Designing a minibinder for a bacterial four helix bundle protein

The binder covers a helical surface of its target, a bacterial four helix bundle protein, where aromatic and aliphatic side chains lie among arginines, glutamates and uncharged polar residues.

Target sequence: MDGKKKFIPLKELEVYQLSRQLSKIAWKIYSRLSYQEKKTWGDQMLESIDSVGANIAEGYGRYHYLEKMRFYFISRASLSEGKEHWLDLGLERGQVSQEEWDQICLIHKPLQVKLNNMISKTYESKKGGGNERS

The starting design has 65 residues and meets this surface with its second and third helices and a nearby loop.

Starting sequence: MEIEEFAKEFKKLMKKMKKLDKELKKAIFRIYDLIIEQAKENGELNLEEANEFLKVMRKYIKAMQ

A model of the two together, with the target as the first chain:
Amino acid sequence: MDGKKKFIPLKELEVYQLSRQLSKIAWKIYSRLSYQEKKTWGDQMLESIDSVGANIAEGYGRYHYLEKMRFYFISRASLSEGKEHWLDLGLERGQVSQEEWDQICLIHKPLQVKLNNMISKTYESKKGGGNERS
Amino acid sequence: MEIEEFAKEFKKLMKKMKKLDKELKKAIFRIYDLIIEQAKENGELNLEEANEFLKVMRKYIKAMQ
Repeated sequence: MDGKKKFIPLKELEVYQLSRQLSKIAWKIYSRLSYQEKKTWGDQMLESIDSVGANIAEGYGRYHYLEKMRFYFISRASLSEGKEHWLDLGLERGQVSQEEWDQICLIHKPLQVKLNNMISKTYESKKGGGNERS
Repeated sequence: MEIEEFAKEFKKLMKKMKKLDKELKKAIFRIYDLIIEQAKENGELNLEEANEFLKVMRKYIKAMQ
């Protein structure tokens, strides 16, 4: 199987693993919220953070590079919305601890970089036609 | 690159991104908006983030052609 070593299962993708680590922190925060906190903040926070991994998975399973890039863009936006808006607001309001925020930032930085790289590299496979090796 | 230059370049690239579905367009604008918001709060543009965002936009534009 000539191409077998080049295939990476979704669960082994570093970008996907980082997104799941972020989702795990988001779930821990969500789980301790009151019902009213969930309805006014938590539901949207969790949805945006969980959408990061979901859209990576969706794009990874698509055959066509434009469909892949579309989902990765949506994932990238979900990451910004979830971390830079909802989780930051949660830190301001005391729903997210400083320790949790520090862990979120440590995960977010490489996740953002790797997601951008996935978008760029998806296009490179189209650019090469039959000879793309990058 | 300053905030104004980044905004001008983003606007130019968005004009080249024709026939985007609503969900993708909203996603792209949201990333842009948050980069600008952080730049205003910090008093300077995060050059690494801004340049990488423009780079992936340009890649998408070429892929649409």

All structures and binding effects here are computational predictions, with no experimental measurement behind them. Each trial makes substitutions in the incumbent, the best binder so far, and is compared with it. Substitutions carry forward only when a variant becomes the new incumbent.

Problem 1. A colleague thinks that changing glutamine 38 to histidine makes the binder hold the target more poorly. Is that so?

Solution. Yes, predicted binding is far weaker. Gln38, on the binder's second helix, hydrogen bonds to target Glu84, whereas the variant cannot be placed reliably on the target. A rigid ring may fit poorly where the flexible amide sits.

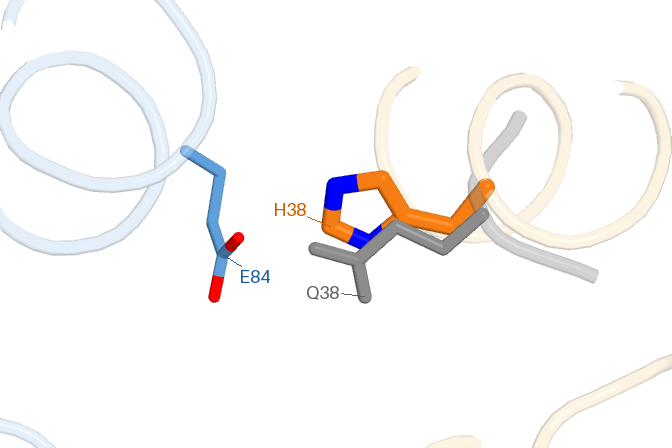
Glutamine 38 to histidine beside target Glu84, with the old side chain gray, the new one orange and the target blue. The close-ups each come from a single predicted structure, whose polar contacts are dashed; some don't hold up in repeat predictions, and the text doesn't count them.

Problem 2. Should we expect aspartate 21 to tyrosine, with phenylalanine 53 to valine, to leave binding intact or change it?

Solution. Expect a large change for the worse. In the incumbent, loop residue Asp21 forms a salt bridge with target Arg70, and Phe53 on the third helix grazes target Phe73. The variant has no dependable binding mode. Losing the charge pair is a plausible cause, though neither substitution is tested alone.

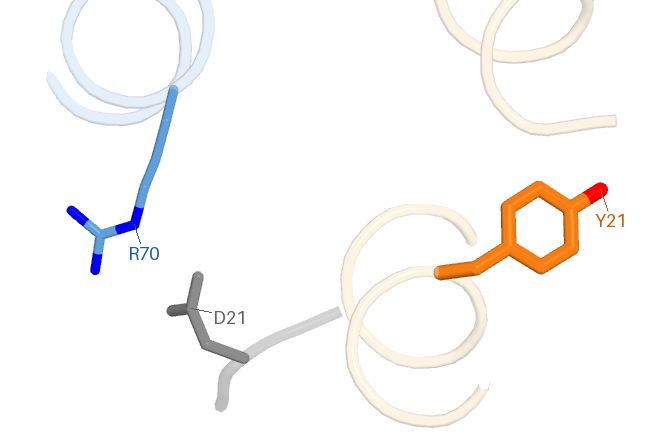
Aspartate 21 to tyrosine, overlaid on the incumbent's pose near target Arg70.

Problem 3. Would valine 56 to isoleucine and lysine 59 to glutamate likely compromise the binder's hold?

Solution. Yes, severely, according to the prediction. On the binder's third helix, Val56 rests against target Phe73, Asn116 and Ile119, while Lys59 pairs with target Glu124. No convincing complex emerges for the variant. Repulsion between the new glutamate and target Glu124 could be responsible, but isoleucine may contribute.

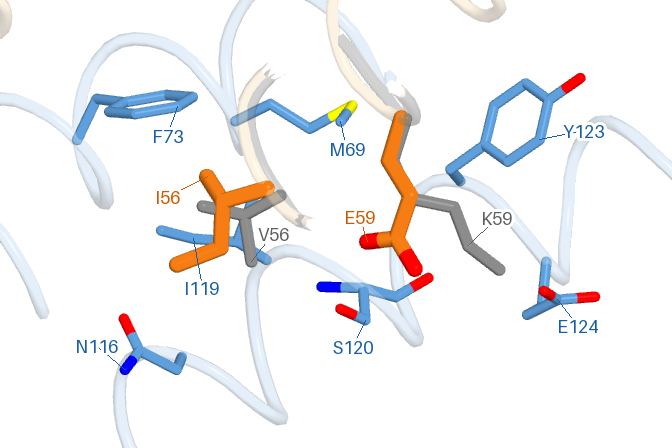
Valine 56 to isoleucine and lysine 59 to glutamate, overlaid near target Phe73, Asn116, Ile119 and Glu124.

Problem 4. Do lysine 59 to threonine, tyrosine 60 to phenylalanine and alanine 63 to phenylalanine weaken or strengthen binding?

Solution. They greatly weaken modelled binding and leave the binder's placement uncertain. The incumbent's Tyr60 lies against target Leu66, Met69 and Phe73, and its Ala63 against target Tyr65, Met69 and Tyr123. The trial removes a hydroxyl and the bridge to target Glu124 while adding bulk at the helix end, so the blame cannot be apportioned.

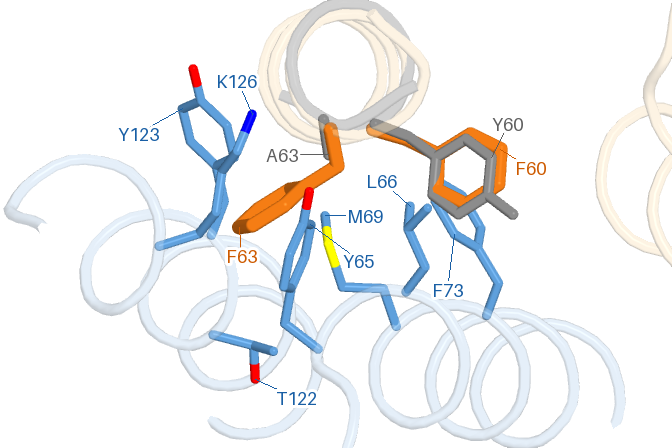
Tyrosine 60 and alanine 63 to phenylalanine, overlaid near target Tyr65, Leu66, Met69, Phe73 and Tyr123.

Problem 5. Is it true that a variant with glutamate 23 to methionine, alanine 27 to tryptophan and isoleucine 31 to glutamate binds more poorly?

Solution. No, predicted binding is comparable, and the incumbent stays. Along its second helix, Glu23 pairs with target Arg70, Glu23 and Ala27 touch target Ile74, and Ile31 meets target Phe73, Arg76 and Ala77. The variant sits differently. Its Met23 reaches target Met69, Phe73 and Tyr123, while its Trp27 covers target Met69, Arg70 and Phe73 and hydrogen bonds to the backbone of target Leu66, a residue its Glu31 only brushes. The new packing may offset what is lost.

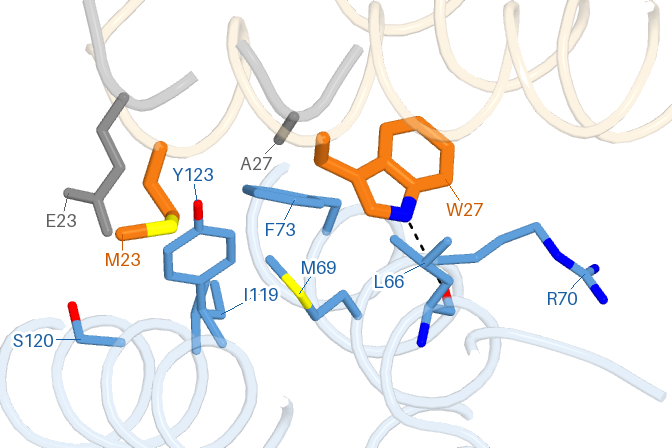
Glutamate 23 to methionine and alanine 27 to tryptophan near target Leu66, Met69, Phe73 and Tyr123, with the incumbent overlaid on the variant.

Problem 6. Will glutamine 38 to asparagine and glutamate 49 to methionine preserve binding or alter it?

Solution. Computed binding becomes much worse, with no trustworthy placement. Binder Glu49, on the third helix, pairs with target Arg76 but also lies near the like charge of target Glu84. Methionine can form a salt bridge with neither, and the shorter Asn38 may fall short of that glutamate, perhaps leaving this region without a polar anchor.

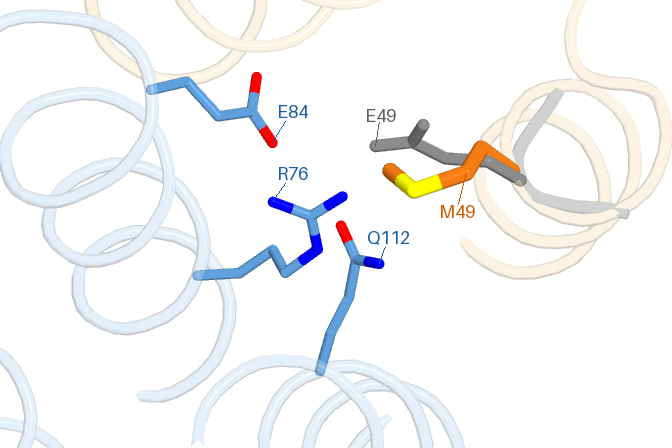
Glutamate 49 to methionine, overlaid near target Arg76, Glu84 and Gln112.

Problem 7. Would glutamine 38 to asparagine, glutamate 49 to lysine and lysine 59 to leucine loosen the binder's hold?

Solution. Unlikely; the predicted hold tightens greatly, and this variant becomes the incumbent. Binder Asn38 loses the hydrogen bond to target Glu84, but Lys49 now pairs with that glutamate instead of target Arg76, turning a likely repulsion into attraction. Binder Leu59 trades the bridge to target Glu124 for packing against target Ser120 and Tyr123.

Elsewhere, the binder's Glu52 gains a hydrogen bond to target Asn116 as its Val56 withdraws from that residue, its Phe53 settles on target Phe73, and its Tyr60 reaches target Arg70. The charge reversal and added packing plausibly help, but no substitution earns sole credit.

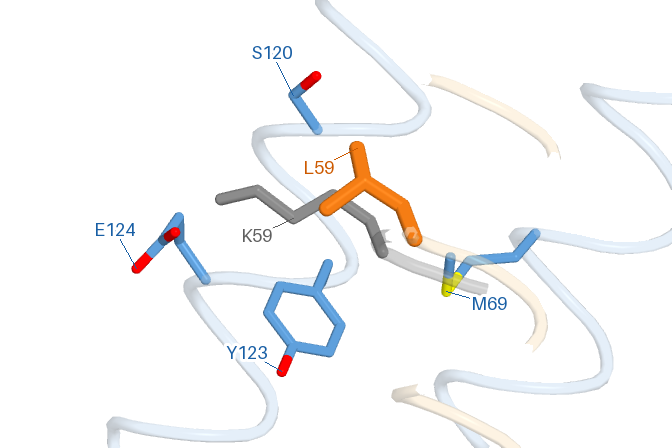
Lysine 59 to leucine among target Met69, Ser120, Tyr123 and Glu124.

Problem 8. Do leucine 59 to methionine, lysine 62 to valine and alanine 63 to phenylalanine strengthen or weaken binding?

Solution. They weaken predicted binding sharply. Binder positions 59 and 62 keep their partners, including target Tyr123, and Phe63 adds contacts with target Tyr65, Leu66 and Lys126. However, binder Ala27 leaves target Ile74, and binder Tyr60 leaves target Phe73. The large ring may wedge the surfaces apart, although its effect is not isolated.

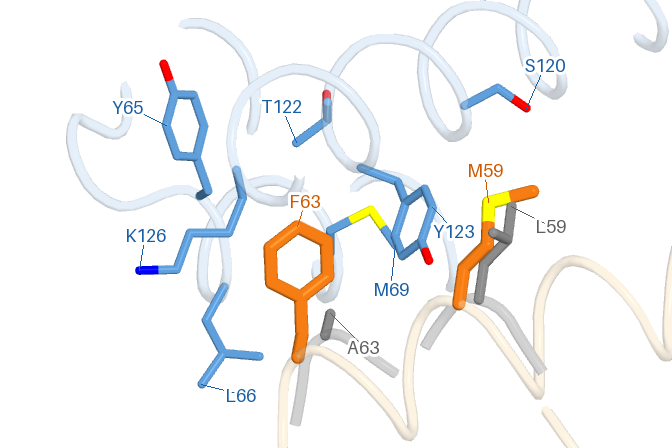
Alanine 63 to phenylalanine and leucine 59 to methionine near target Tyr65, Met69, Ser120 and Tyr123.

Problem 9. A colleague expects poorer binding from glutamate 23 to arginine with tyrosine 60 to alanine. Does the prediction agree?

Solution. Yes, by a wide margin. The binder adopts another pose, in which its Arg23 has no lasting partner and its Ala60 touches target Pro110, away from the tyrosine's patch around target Met69. Repulsion from target Arg70 and loss of the ring could each displace it.

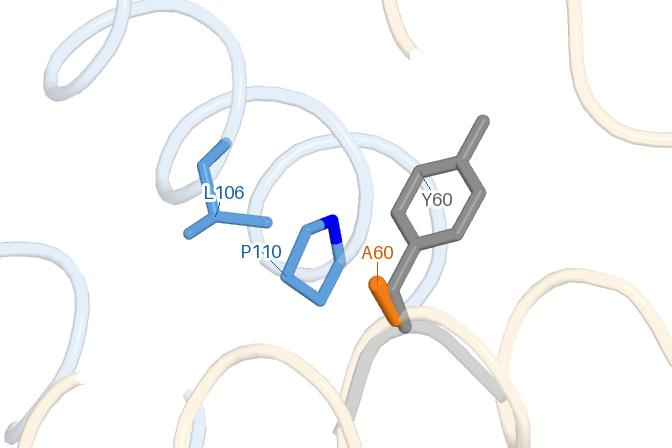
Tyrosine 60 to alanine near target Leu106 and Pro110, with the incumbent overlaid on the variant.

Problem 10. Should valine 56 to leucine leave binding intact or change it?

Solution. It changes predicted binding for the better, and Leu56 joins the incumbent. The leucine keeps target Phe73 and Ile119 and also reaches target Asn116, though binder Phe53 slips off target Phe73. A longer side chain, branching farther from the backbone, probably fills this space better, and leucine also suits helices.

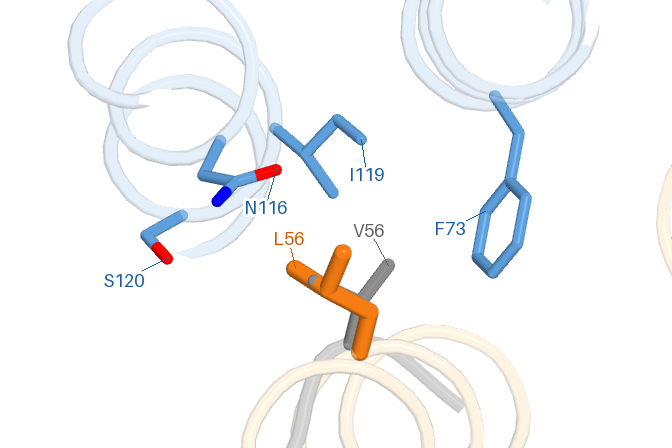
Valine 56 to leucine among target Phe73, Asn116, Ile119 and Ser120.

Problem 11. Would glutamate 23 to leucine and alanine 27 to leucine compromise the hold?

Solution. Yes, the modelled hold is far weaker, with no credible docking. Both positions face target Ile74, so leucine might seem suitable. Yet one substitution removes a salt bridge to target Arg70, and the other may crowd the helix where it approaches the target closely.

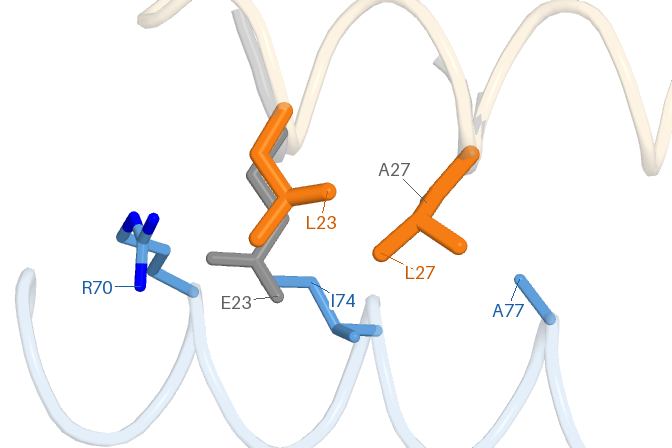
Glutamate 23 and alanine 27 to leucine, overlaid near target Arg70, Ile74 and Ala77.

Problem 12. Does leucine 24 to valine weaken or strengthen binding?

Solution. It weakens computed binding. Leu24, on the binder's second helix, presses against target Arg70 and Phe73. Valine keeps the arginine but exchanges the ring for target Ile74, and binder Ile31 loses the ring too. Valine appears too short to sustain this hydrophobic cluster.

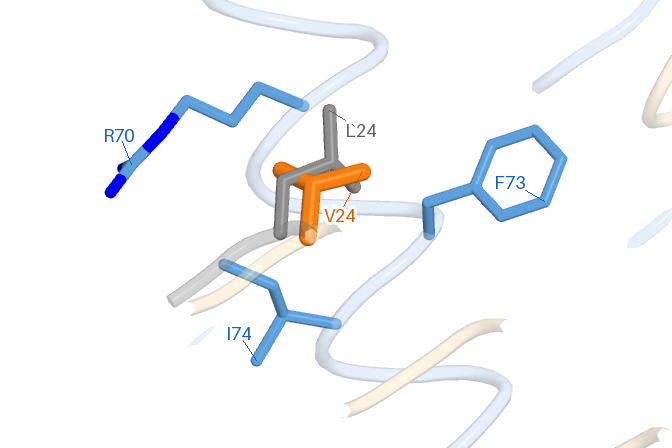
Leucine 24 to valine beside target Arg70, Phe73 and Ile74.

Problem 13. Is a colleague justified in expecting poorer binding from leucine 24 to glutamate with glutamate 52 to aspartate?

Solution. Yes, predicted binding falls. Binder Glu24 touches target Arg70 without forming a salt bridge, and binder positions 24 and 31 both lose target Phe73. Binder Glu23 parts from target Arg70 and Ile74, while the shorter Asp52 gives up the hydrogen bond to target Asn116. Either substitution could account for the decline.

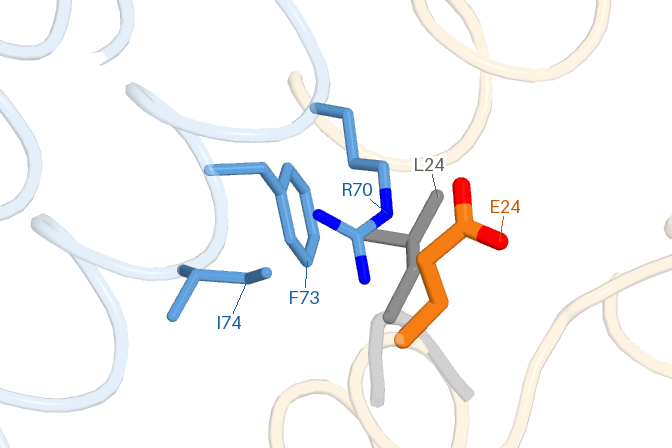
Leucine 24 to glutamate beside target Arg70, Phe73 and Ile74.

Problem 14. Should we expect binding to hold steady or shift with glutamate 23 to leucine, glutamate 37 to aspartate and tyrosine 60 to isoleucine?

Solution. Expect it to become far worse, with no well-defined complex. Glu37, on the binder's second helix, only skims target His85. Suspicion therefore falls mainly on losing the charge that faces target Arg70 and the ring that spans target Leu66, Met69, Arg70 and Phe73.

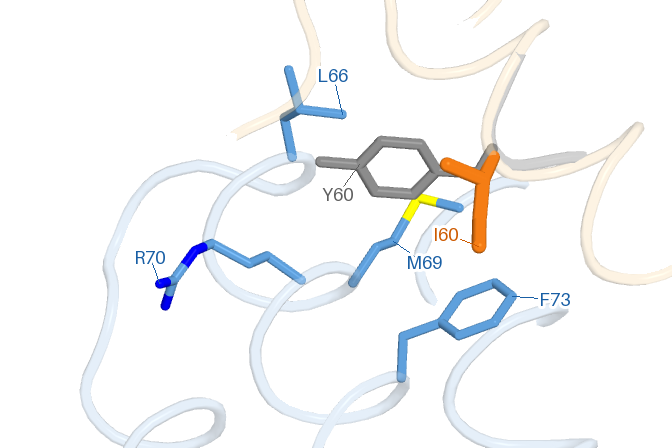
Tyrosine 60 to isoleucine, overlaid near target Leu66, Met69, Arg70 and Phe73.

Problem 15. Would leucine 24 to valine with asparagine 38 to glutamine likely undermine the hold?

Solution. Yes, the predicted hold weakens. Binder Gln38 restores the hydrogen bond to target Glu84, but binder positions 24 and 31 again lose target Phe73. The result resembles that of valine alone, suggesting that this bond cannot make up for the missing packing.

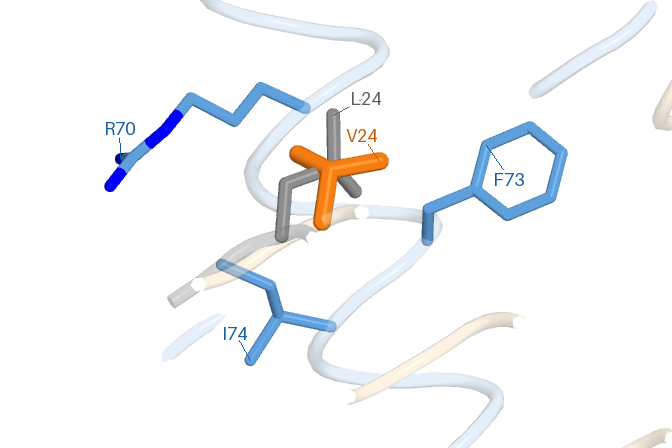
Leucine 24 to valine with target Arg70, Phe73 and Ile74.

Problem 16. Do aspartate 21 to tyrosine and leucine 24 to arginine strengthen or weaken binding?

Solution. They weaken it greatly in the prediction, which finds no reliable arrangement. Tyrosine removes a negative partner of target Arg70, while arginine brings a positive charge toward it and replaces the leucine on target Phe73. Both charge and packing probably suffer.

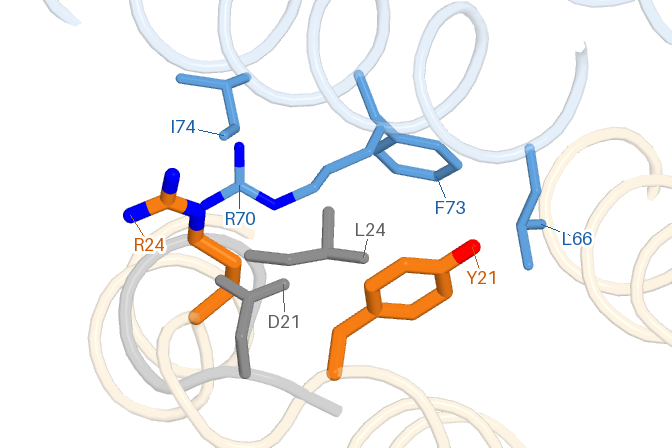
Leucine 24 to arginine and aspartate 21 to tyrosine, overlaid near target Leu66, Arg70, Phe73 and Ile74.

Problem 17. A colleague thinks that alanine 7 to lysine with leucine 20 to valine gives poorer binding. Is that so?

Solution. No, predicted binding is stronger, and the variant becomes the incumbent. Neither position 7 on the binder's first helix nor position 20 in its loop keeps contact with the target, before or after. Binder Phe53 regains target Phe73, which suggests an indirect effect, but the contacts do not explain how.

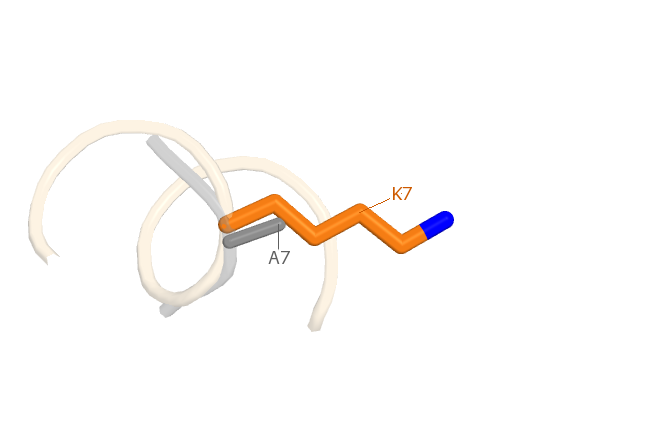
Alanine 7 to lysine, with no target residue near enough to draw.

The best design overall is this incumbent, predicted to bind far better than the start and with a confidently modelled interface. It carries the substituted residues Lys7, Val20, Asn38, Lys49, Leu56 and Leu59.

Final sequence: MEIEEFKKEFKKLMKKMKKVDKELKKAIFRIYDLIIENAKENGELNLEKANEFLKLMRLYIKAMQ

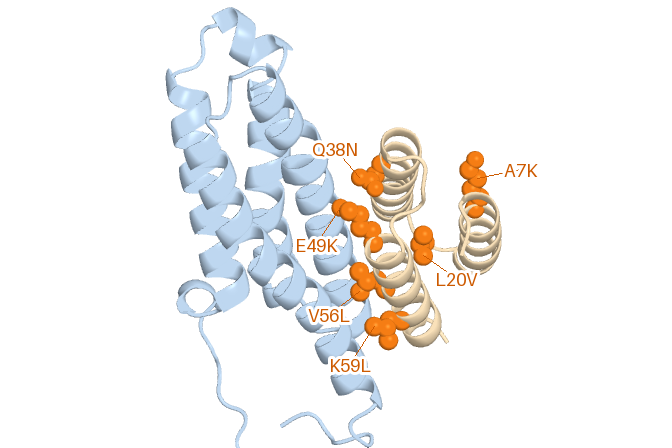
The whole final complex, with the target pale blue, the binder pale orange and side chains that differ from the start as orange spheres.

The predictions favor a binder that surrounds target Phe73 with hydrophobic side chains, here its Leu24, Ile28, Ile31, Phe53, Leu56 and Tyr60. The clearest evidence is at binder positions 24 and 56, where leucine beats valine in single substitutions. Beside this cluster, the binder's Leu59, Lys62 and small Ala63 cover target Tyr123.

Around that core, the predictions favor complementary charges: binder Asp21 and Glu23 for target Arg70, binder Arg30 for target Glu81, binder Lys49 for target Glu84, and binder Glu52 for target Arg76, with a hydrogen bond to target Asn116. Mostly on the evidence of combined substitutions, they argue against shortening or charging binder position 24, removing the ring at 60, putting a large ring at 63, or, in this pose, giving up the acids that face target Arg70.